# Designing a minibinder for Magnetovibrio cytochrome c

The target, cytochrome c from Magnetovibrio: MKKSSLFVCLISALVMHGSWVSTAVAEDDREAIFVSREQRDLVLEDMRNFLVAVQDIVLAMADGDMATVSDVARAMGPGKGRGMGMGMDMPMEFRQMGRGTHVAFVELAQAADMGSEGVIADLGTLMSNCTGCHVTYKFVIKQ

The starting binder, a miniprotein of 81 residues: MTQEKKDQAYEFMKAWLRGKFGDEGAQELIDILDAAFEKYGDDLDDVLDALEEEAFDADPDYVRPTLDLWNAVDKFVESIQ

Backbone model:
């Protein structure tokens, strides 16, 4: 019924030992893209917009609604996202990937206009741009 | 960039488009490019952004060629540094 003070002492010792353990963070060997905090935030907004577009496309495909697939995908065309296509102070490779993703969305819209056959495979190919970049590159905030 | 290098990039872009589409076939994109240089000629990135957006508005089939042109311009500009 008593002796809960022993549990408190053991918990405190574990916490104190945990405080002294070096926090070894796994090294991220991905290629760095040097960005300002503002540039990163604009890119992350574009990434959220792309993810919402992919979701809406998948749901439209499930309904057989190729007109909605086309409309959603076309809305992601050039001039619709500013973070990934921003000026020369973004790395060239990053800007090229951003433009390529926007073009891939337009090409998906054109495929959807031509019919439903193979459109899900075209979406999979589009999404390989997402995974290819995300496994290759990391952001590093510059001063 | 110097004005000389901007002029070289402009001539490169026109030659590229003519090689891709033929002289008559390239004319719409060259007209868009000329308008972009008139408005944004101080900044090649702004020219290329305007070309990409206006070309897409004119014909969605232009999106792939304008991406290919942008990539070719990047290599060209690097080569004349």

The site combines a helical surface of the target, running from Met92 to Gln110, with a glycine-rich loop that includes Pro78, Gly79 and Met88. The binder meets it with helices 3 and 4. Its Phe56 and Val63 lie against the target's Pro78 and Val106, its Leu67 covers Arg99, Gly100 and Val103, and its charged side chains pair with Arg95, Arg99 and Glu107.

All structures here are computed, and each effect comes from how a prediction rates the modelled interface, not from measurement. Every trial makes one or more replacements in the baseline, the best design so far.

## Met13→Ala

The binder's Met13, in helix 1, has no steady contact with the target. What happens when it shrinks to alanine?

Predicted affinity is about the same, and the baseline stays. Ala13 makes no steady contact either, so the position probably lies too far from the interface to matter directly.

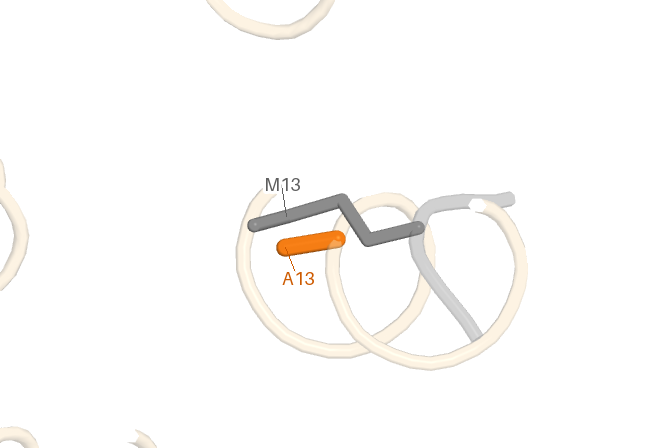
Met13→Ala, with no target residue near enough to draw; in the close-ups, old side chains are gray, new ones orange and target residues blue. These views use one predicted model apiece and draw its polar contacts as dashes; the discussion ignores those that don't recur across predictions.

## Asp61→Leu

Asp61, in the binder's helix 4, forms a hydrogen bond with the target's Gln110. How does leucine, similar in size but nonpolar, fare here?

The design is predicted to bind about as tightly as before, so Asp61 remains. Leu61 only grazes Gln110, but the backbone of the binder's Pro60 picks up a hydrogen bond to that glutamine, which may make up for the lost one.

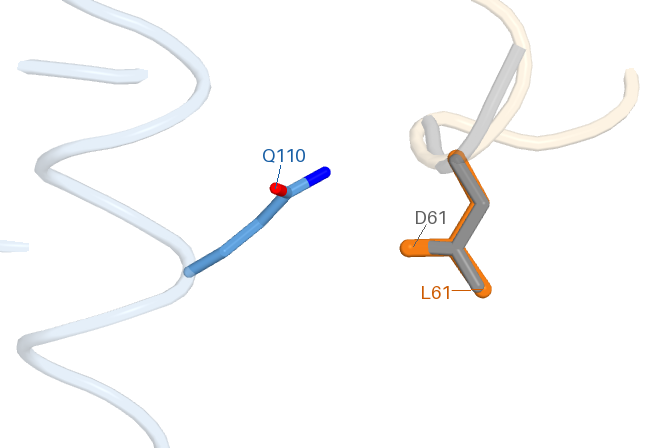
Asp61→Leu beside the target's Gln110.

## Asp45→Glu

Asp45, in helix 3, touches the target's Met88, hydrogen-bonds to its backbone and forms a salt bridge with Arg95. What does lengthening this acid by one carbon do?

It is expected to make little difference and is not kept. Glu45 gives up those contacts and rests against the target's Gly87. Meanwhile the target's Arg99 loses its salt bridges to the binder's Asp49 and Glu52 and gains one to Asp74, suggesting that these charges can pair in several comparable ways.

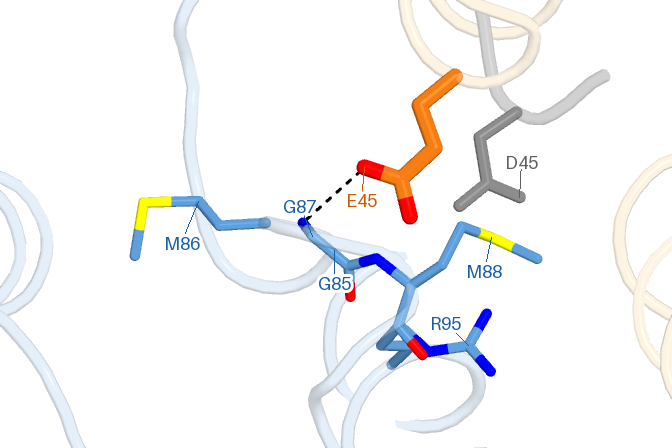
Asp45→Glu with the target's Gly85, Met86, Gly87, Met88 and Arg95.

## Arg18→Glu/Trp70→Gln

The binder's Arg18, in helix 1, has no steady target contact, while Trp70, in helix 4, lies against the target's Arg99. What follows from reversing the first one's charge and making the second smaller and polar?

Predicted affinity holds roughly level, leaving the baseline as it is. Glu18 stays clear of the target, and Gln70 still contacts Arg99. An aromatic ring seems unnecessary for that contact, although the two replacements are not tested apart.

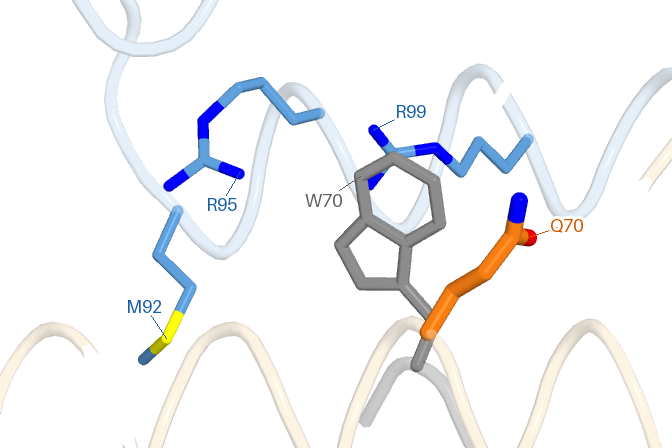
Trp70→Gln near the target's Met92, Arg95 and Arg99.

## Glu53→Ile/Trp70→Met

Glu53, in the binder's helix 3, sits against Gly79 in the target loop, and Trp70 against Arg99. How do isoleucine and methionine compare in these places?

Predicted affinity is higher, and this design becomes the baseline. Ile53 and Met70 keep the same partners, while the target's Arg99 trades its salt bridge with the binder's Glu52 for one with Asp74. Isoleucine may suit the small glycine better than an acid does, and flexible methionine may accommodate the arginine's long stem. Neither replacement can take the credit alone.

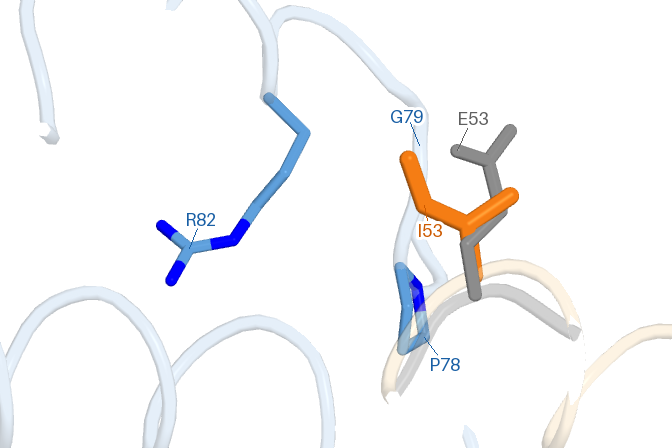
Glu53→Ile with the target's Pro78, Gly79 and Arg82.

## Asp74→Ser

Asp74, in helix 4, now touches the target's Met92 and forms salt bridges with both Arg95 and Arg99. What is the effect of a small, neutral serine?

The design is predicted to bind far more weakly, so Asp74 stays. Ser74 has neither salt bridge and hardly reaches Met92, and the binder shifts on the target. The binder's Tyr40 meets Met86, and its Asp45 leaves Gly87 to pair with Arg95. These contacts apparently cannot replace a negative charge placed between two arginines.

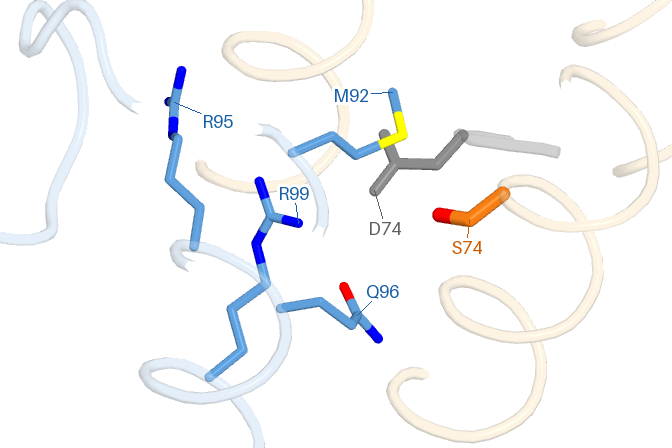
Asp74→Ser among the target's Met92, Arg95, Gln96 and Arg99.

## Asp74→His

Histidine is larger than serine and can form hydrogen bonds through its ring. How does it do in place of Asp74, with its contacts to Met92, Arg95 and Arg99?

Predicted affinity is much lower, and the replacement is dropped. His74 touches the target's Met92 and Gln96 but bridges neither arginine. The binder's Asp45 and Asp46 take up Arg99 and Arg95 respectively, while its Asp45 loses Gly87 and its Phe56 loses Gly77. Since a small and a large substitute both fall far short, the missing negative charge is the likely cause.

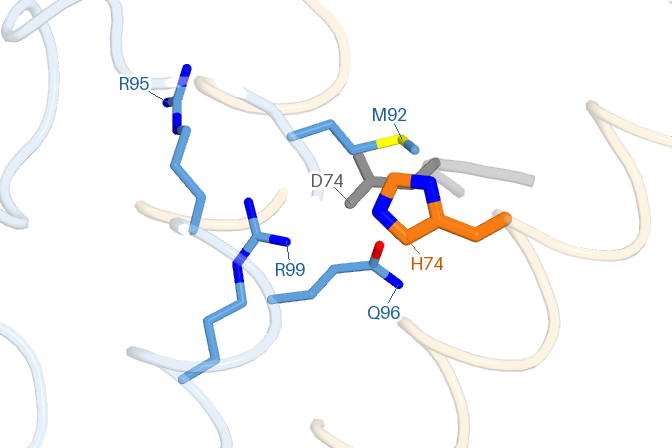
Asp74→His among the target's Met92, Arg95, Gln96 and Arg99.

## Glu52→Asp

In the baseline, Glu52 of helix 3 rests against the target's Pro78. Does shortening it while keeping the charge change anything?

Little changes in predicted affinity, and Glu52 remains. Asp52 makes the same contact with Pro78. With no salt bridge at stake here, the acid's length seems unimportant.

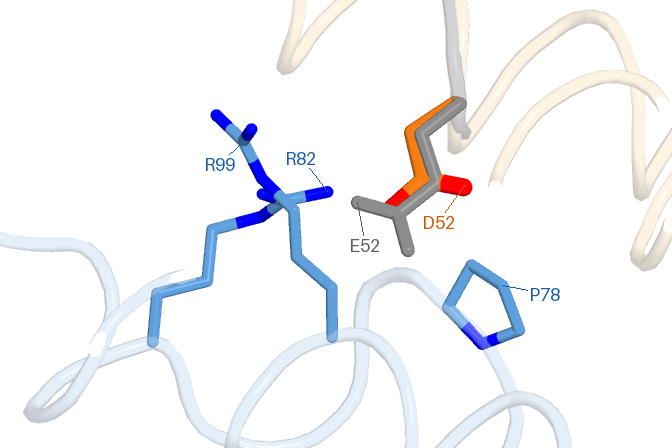
Glu52→Asp with the target's Pro78, Arg82 and Arg99.

## Ile53→His

The binder's Ile53 lies against the target's Gly79. What happens when a polar ring takes its place?

This is expected neither to help nor to hurt, so the baseline keeps isoleucine. His53 touches Gly79 and also reaches the target's Lys80. The loop here appears to accept different shapes and does not demand a purely nonpolar partner.

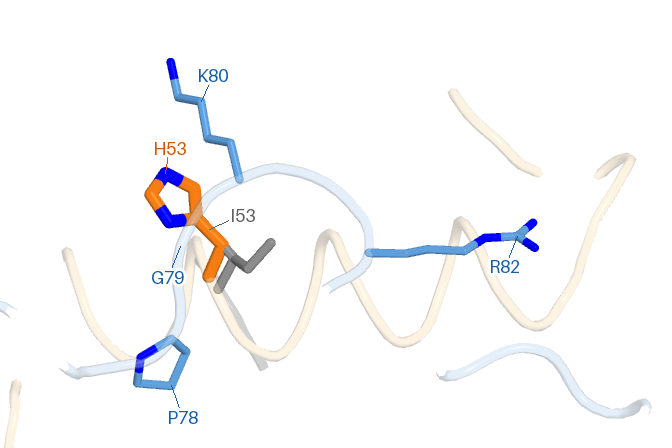
Ile53→His beside the target's Pro78, Gly79, Lys80 and Arg82.

## Met70→Arg

The binder's Met70 lies along the target's Arg99. Arginine is also long and flexible, but carries a positive charge. How does it compare?

Predicted affinity is far lower, and Met70 is retained. The prediction cannot place this binder on the target with confidence, so there are no reliable new contacts to describe. Repulsion from Arg99 is a plausible reason, since tryptophan, glutamine and methionine, all uncharged, can each sit against it.

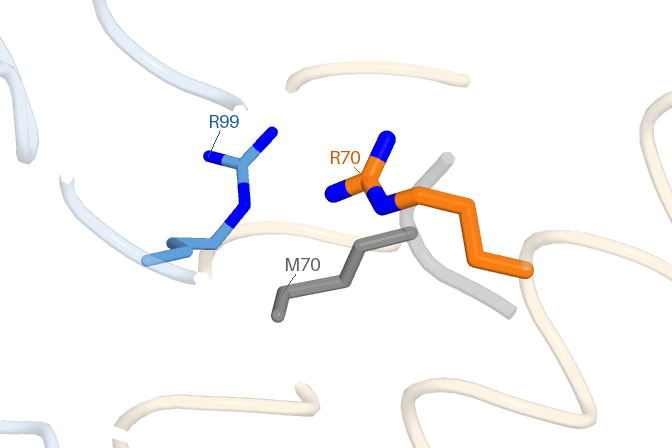
Met70→Arg with the target's Arg99.

## Arg64→Lys

Arg64, in the binder's helix 4, forms a salt bridge with the target's Glu107. What comes of supplying the positive charge with lysine?

The replacement is expected to hurt greatly and is set aside. Lys64 makes only marginal contact with Glu107. Nearby, the binder's Phe56 loses Gly77, Asp61 loses its hydrogen bond to Gln110, and Val63 loses Val106. Arginine's longer reach and broad, hydrogen-bonding tip probably secure this end of the interface in a way that charge alone cannot.

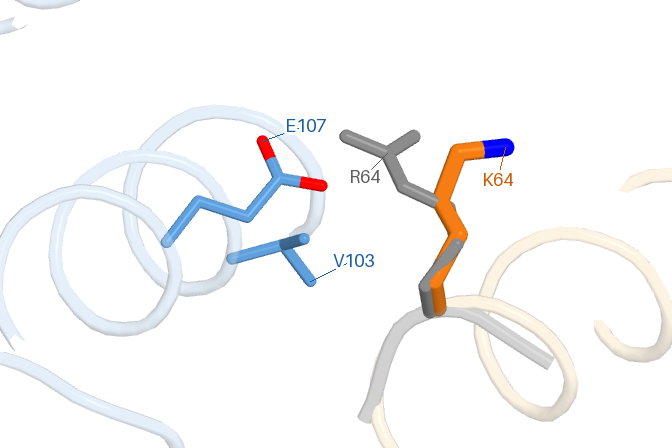
Arg64→Lys with the target's Val103 and Glu107.

## Leu48→Phe/Asp61→Phe

Leu48, in helix 3, only brushes the target's Arg99, and Asp61 hydrogen-bonds to Gln110. What do phenylalanines at both positions do?

The design is predicted to bind about as well as the baseline, which stands. Phe48 lies against Arg99 and Phe61 against Gln110. The binder's Pro60 backbone bonds to Gln110, its Arg64 makes closer contact with Glu107, and Arg99 switches its salt bridge from Asp74 to Glu52. Gains and losses may cancel, so added contact need not raise predicted affinity.

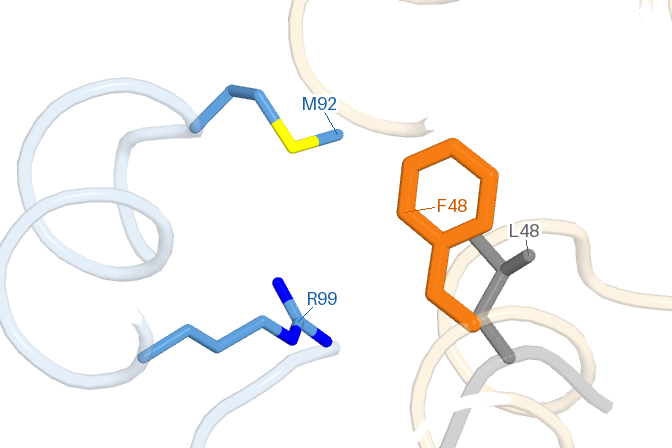
Leu48→Phe near the target's Met92 and Arg99.

## Asp61→Ser

The baseline still has Asp61 hydrogen-bonded to the target's Gln110. How does a shorter, uncharged polar side chain perform?

Predicted affinity is essentially unchanged, and the replacement is not adopted. Ser61 scarcely meets Gln110, and the binder's Pro60 backbone again supplies the hydrogen bond. That backup, seen with leucine, phenylalanine and serine alike, may explain the tolerance at position 61.

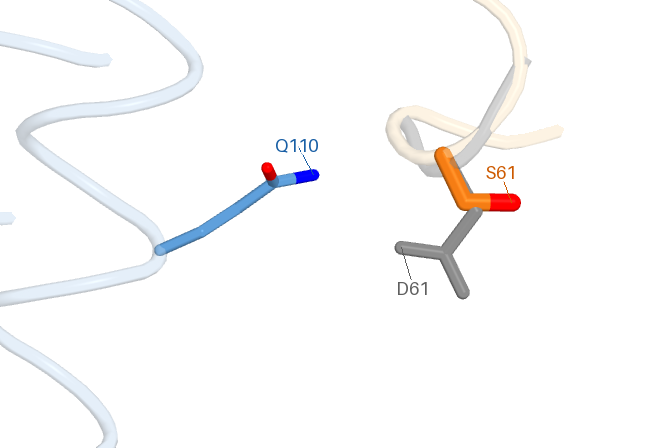
Asp61→Ser beside the target's Gln110.

## Lys75→His

Lys75, in the binder's helix 4, has only a glancing contact with the target's Met92. What is the result of putting histidine there?

The design is predicted to bind more tightly and becomes the new baseline. His75 settles against Met92. A compact, mostly uncharged ring probably offers methionine a better surface than a mobile, charged lysine does.

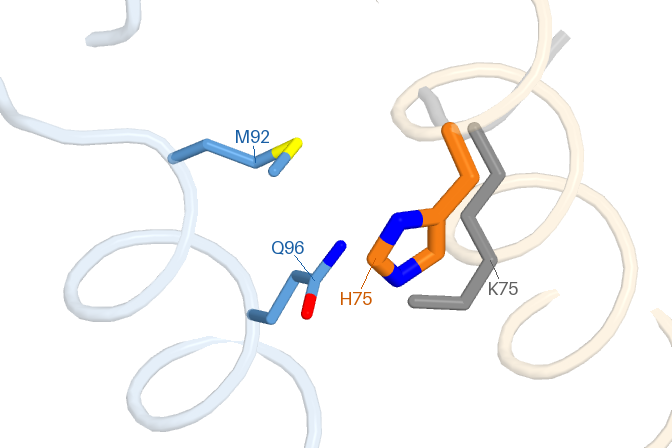
Lys75→His with the target's Met92 and Gln96.

## Glu52→Phe

The binder's Glu52 touches the target's Pro78. How does a large aromatic side chain fare in place of this acid?

It is expected to help, and Phe52 joins the baseline. The ring contacts the target's Pro78, Met84, Arg99 and Val103, spanning loop and helix. The binder's Ile53 also gains Pro78 and Lys80, and its Val63 gains Pro78. Phenylalanine seems to fill a largely nonpolar hollow that neither glutamate nor aspartate makes much use of.

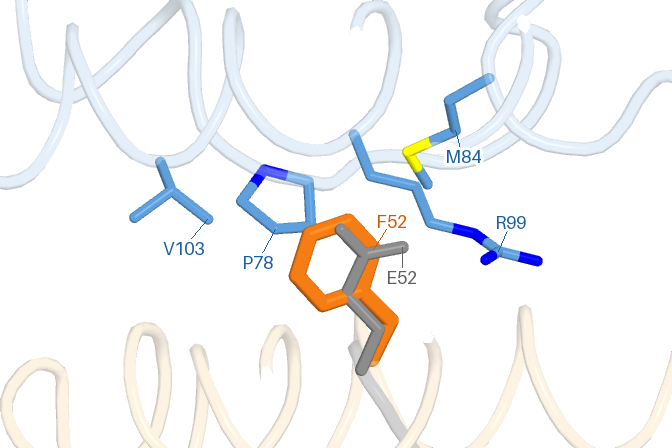
Glu52→Phe among the target's Pro78, Met84, Arg99 and Val103.

## Asn71→Thr

Asn71, in the binder's helix 4, lies against the target's Gln96. What happens with threonine, also polar but shorter and branched?

Predicted affinity is lower, so Asn71 stays. Thr71 makes little contact with Gln96, the binder's Asp74 loses its hydrogen bond to that residue, and its Leu44 loses contact with Met88. Asparagine's reach may hold Gln96 where Asp74 can bond to it.

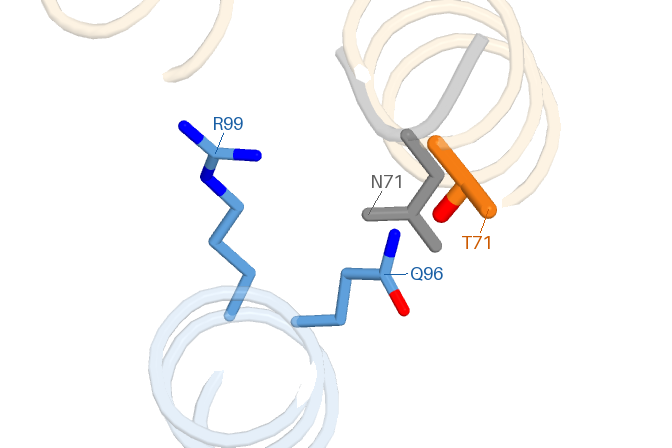
Asn71→Thr with the target's Gln96 and Arg99.

## Gly19→Asp/Ile53→Val

The binder's Gly19, in helix 1, has no steady target contact, while Ile53 now touches the target's Pro78, Gly79, Lys80 and Met84. What follows from adding an acid at the first and trimming the second?

Predicted affinity stays about level, and neither replacement is carried forward. Asp19 remains away from the target, and Val53 keeps only Pro78 and Gly79. The binder's Phe52 gains His102, while its Leu44 loses Met88. The contacts do not clearly explain the balance, though it fits a tolerant position 53.

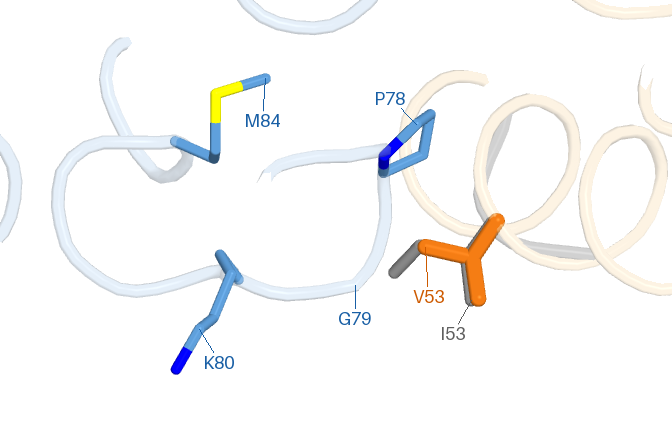
Ile53→Val beside the target's Pro78, Gly79, Lys80 and Met84.

## The resulting design

The best design overall carries Glu52→Phe/Glu53→Ile/Trp70→Met/Lys75→His. It is predicted to bind far more tightly than the starting binder, and its interface is modelled with confidence.

Its sequence: MTQEKKDQAYEFMKAWLRGKFGDEGAQELIDILDAAFEKYGDDLDDVLDALFIEAFDADPDYVRPTLDLMNAVDHFVESIQ

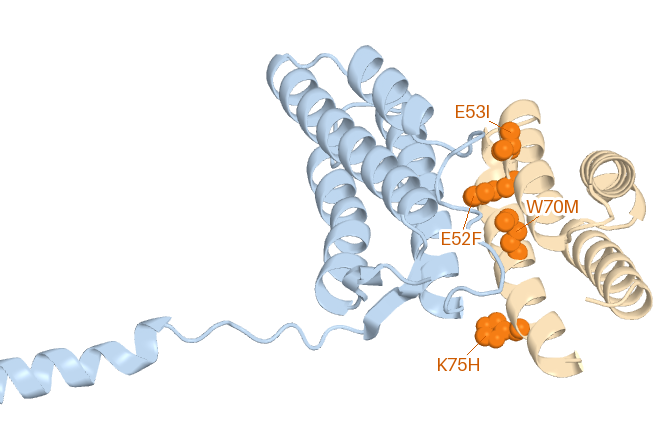
The whole complex, with the target pale blue, the binder pale orange and the side chains that differ from the start as orange spheres.

## What this target wants from a binder

The predictions favor a nonpolar center with precisely placed charges on either side. In the center, an aromatic ring at binder position 52 reaches the target's Pro78, Met84, Arg99 and Val103. The binder's Phe56, Val63 and Leu67 cover the neighboring surface, though their importance is inferred from contacts alone.

On one side, the predictions favor arginine at binder position 64, facing the target's Glu107. On the other, they favor aspartate at 74 near Arg95 and Arg99, asparagine at 71 against Gln96, histidine at 75 against Met92, and an uncharged side chain such as methionine at 70. Position 53 accepts isoleucine, histidine or valine, position 61 is permissive, and the helix 1 replacements show no clear effect.

The changes to avoid, by these predictions, are removing the negative charge at 74, putting arginine at 70 beside the target's Arg99, and making the seemingly mild swaps to lysine at 64 or threonine at 71.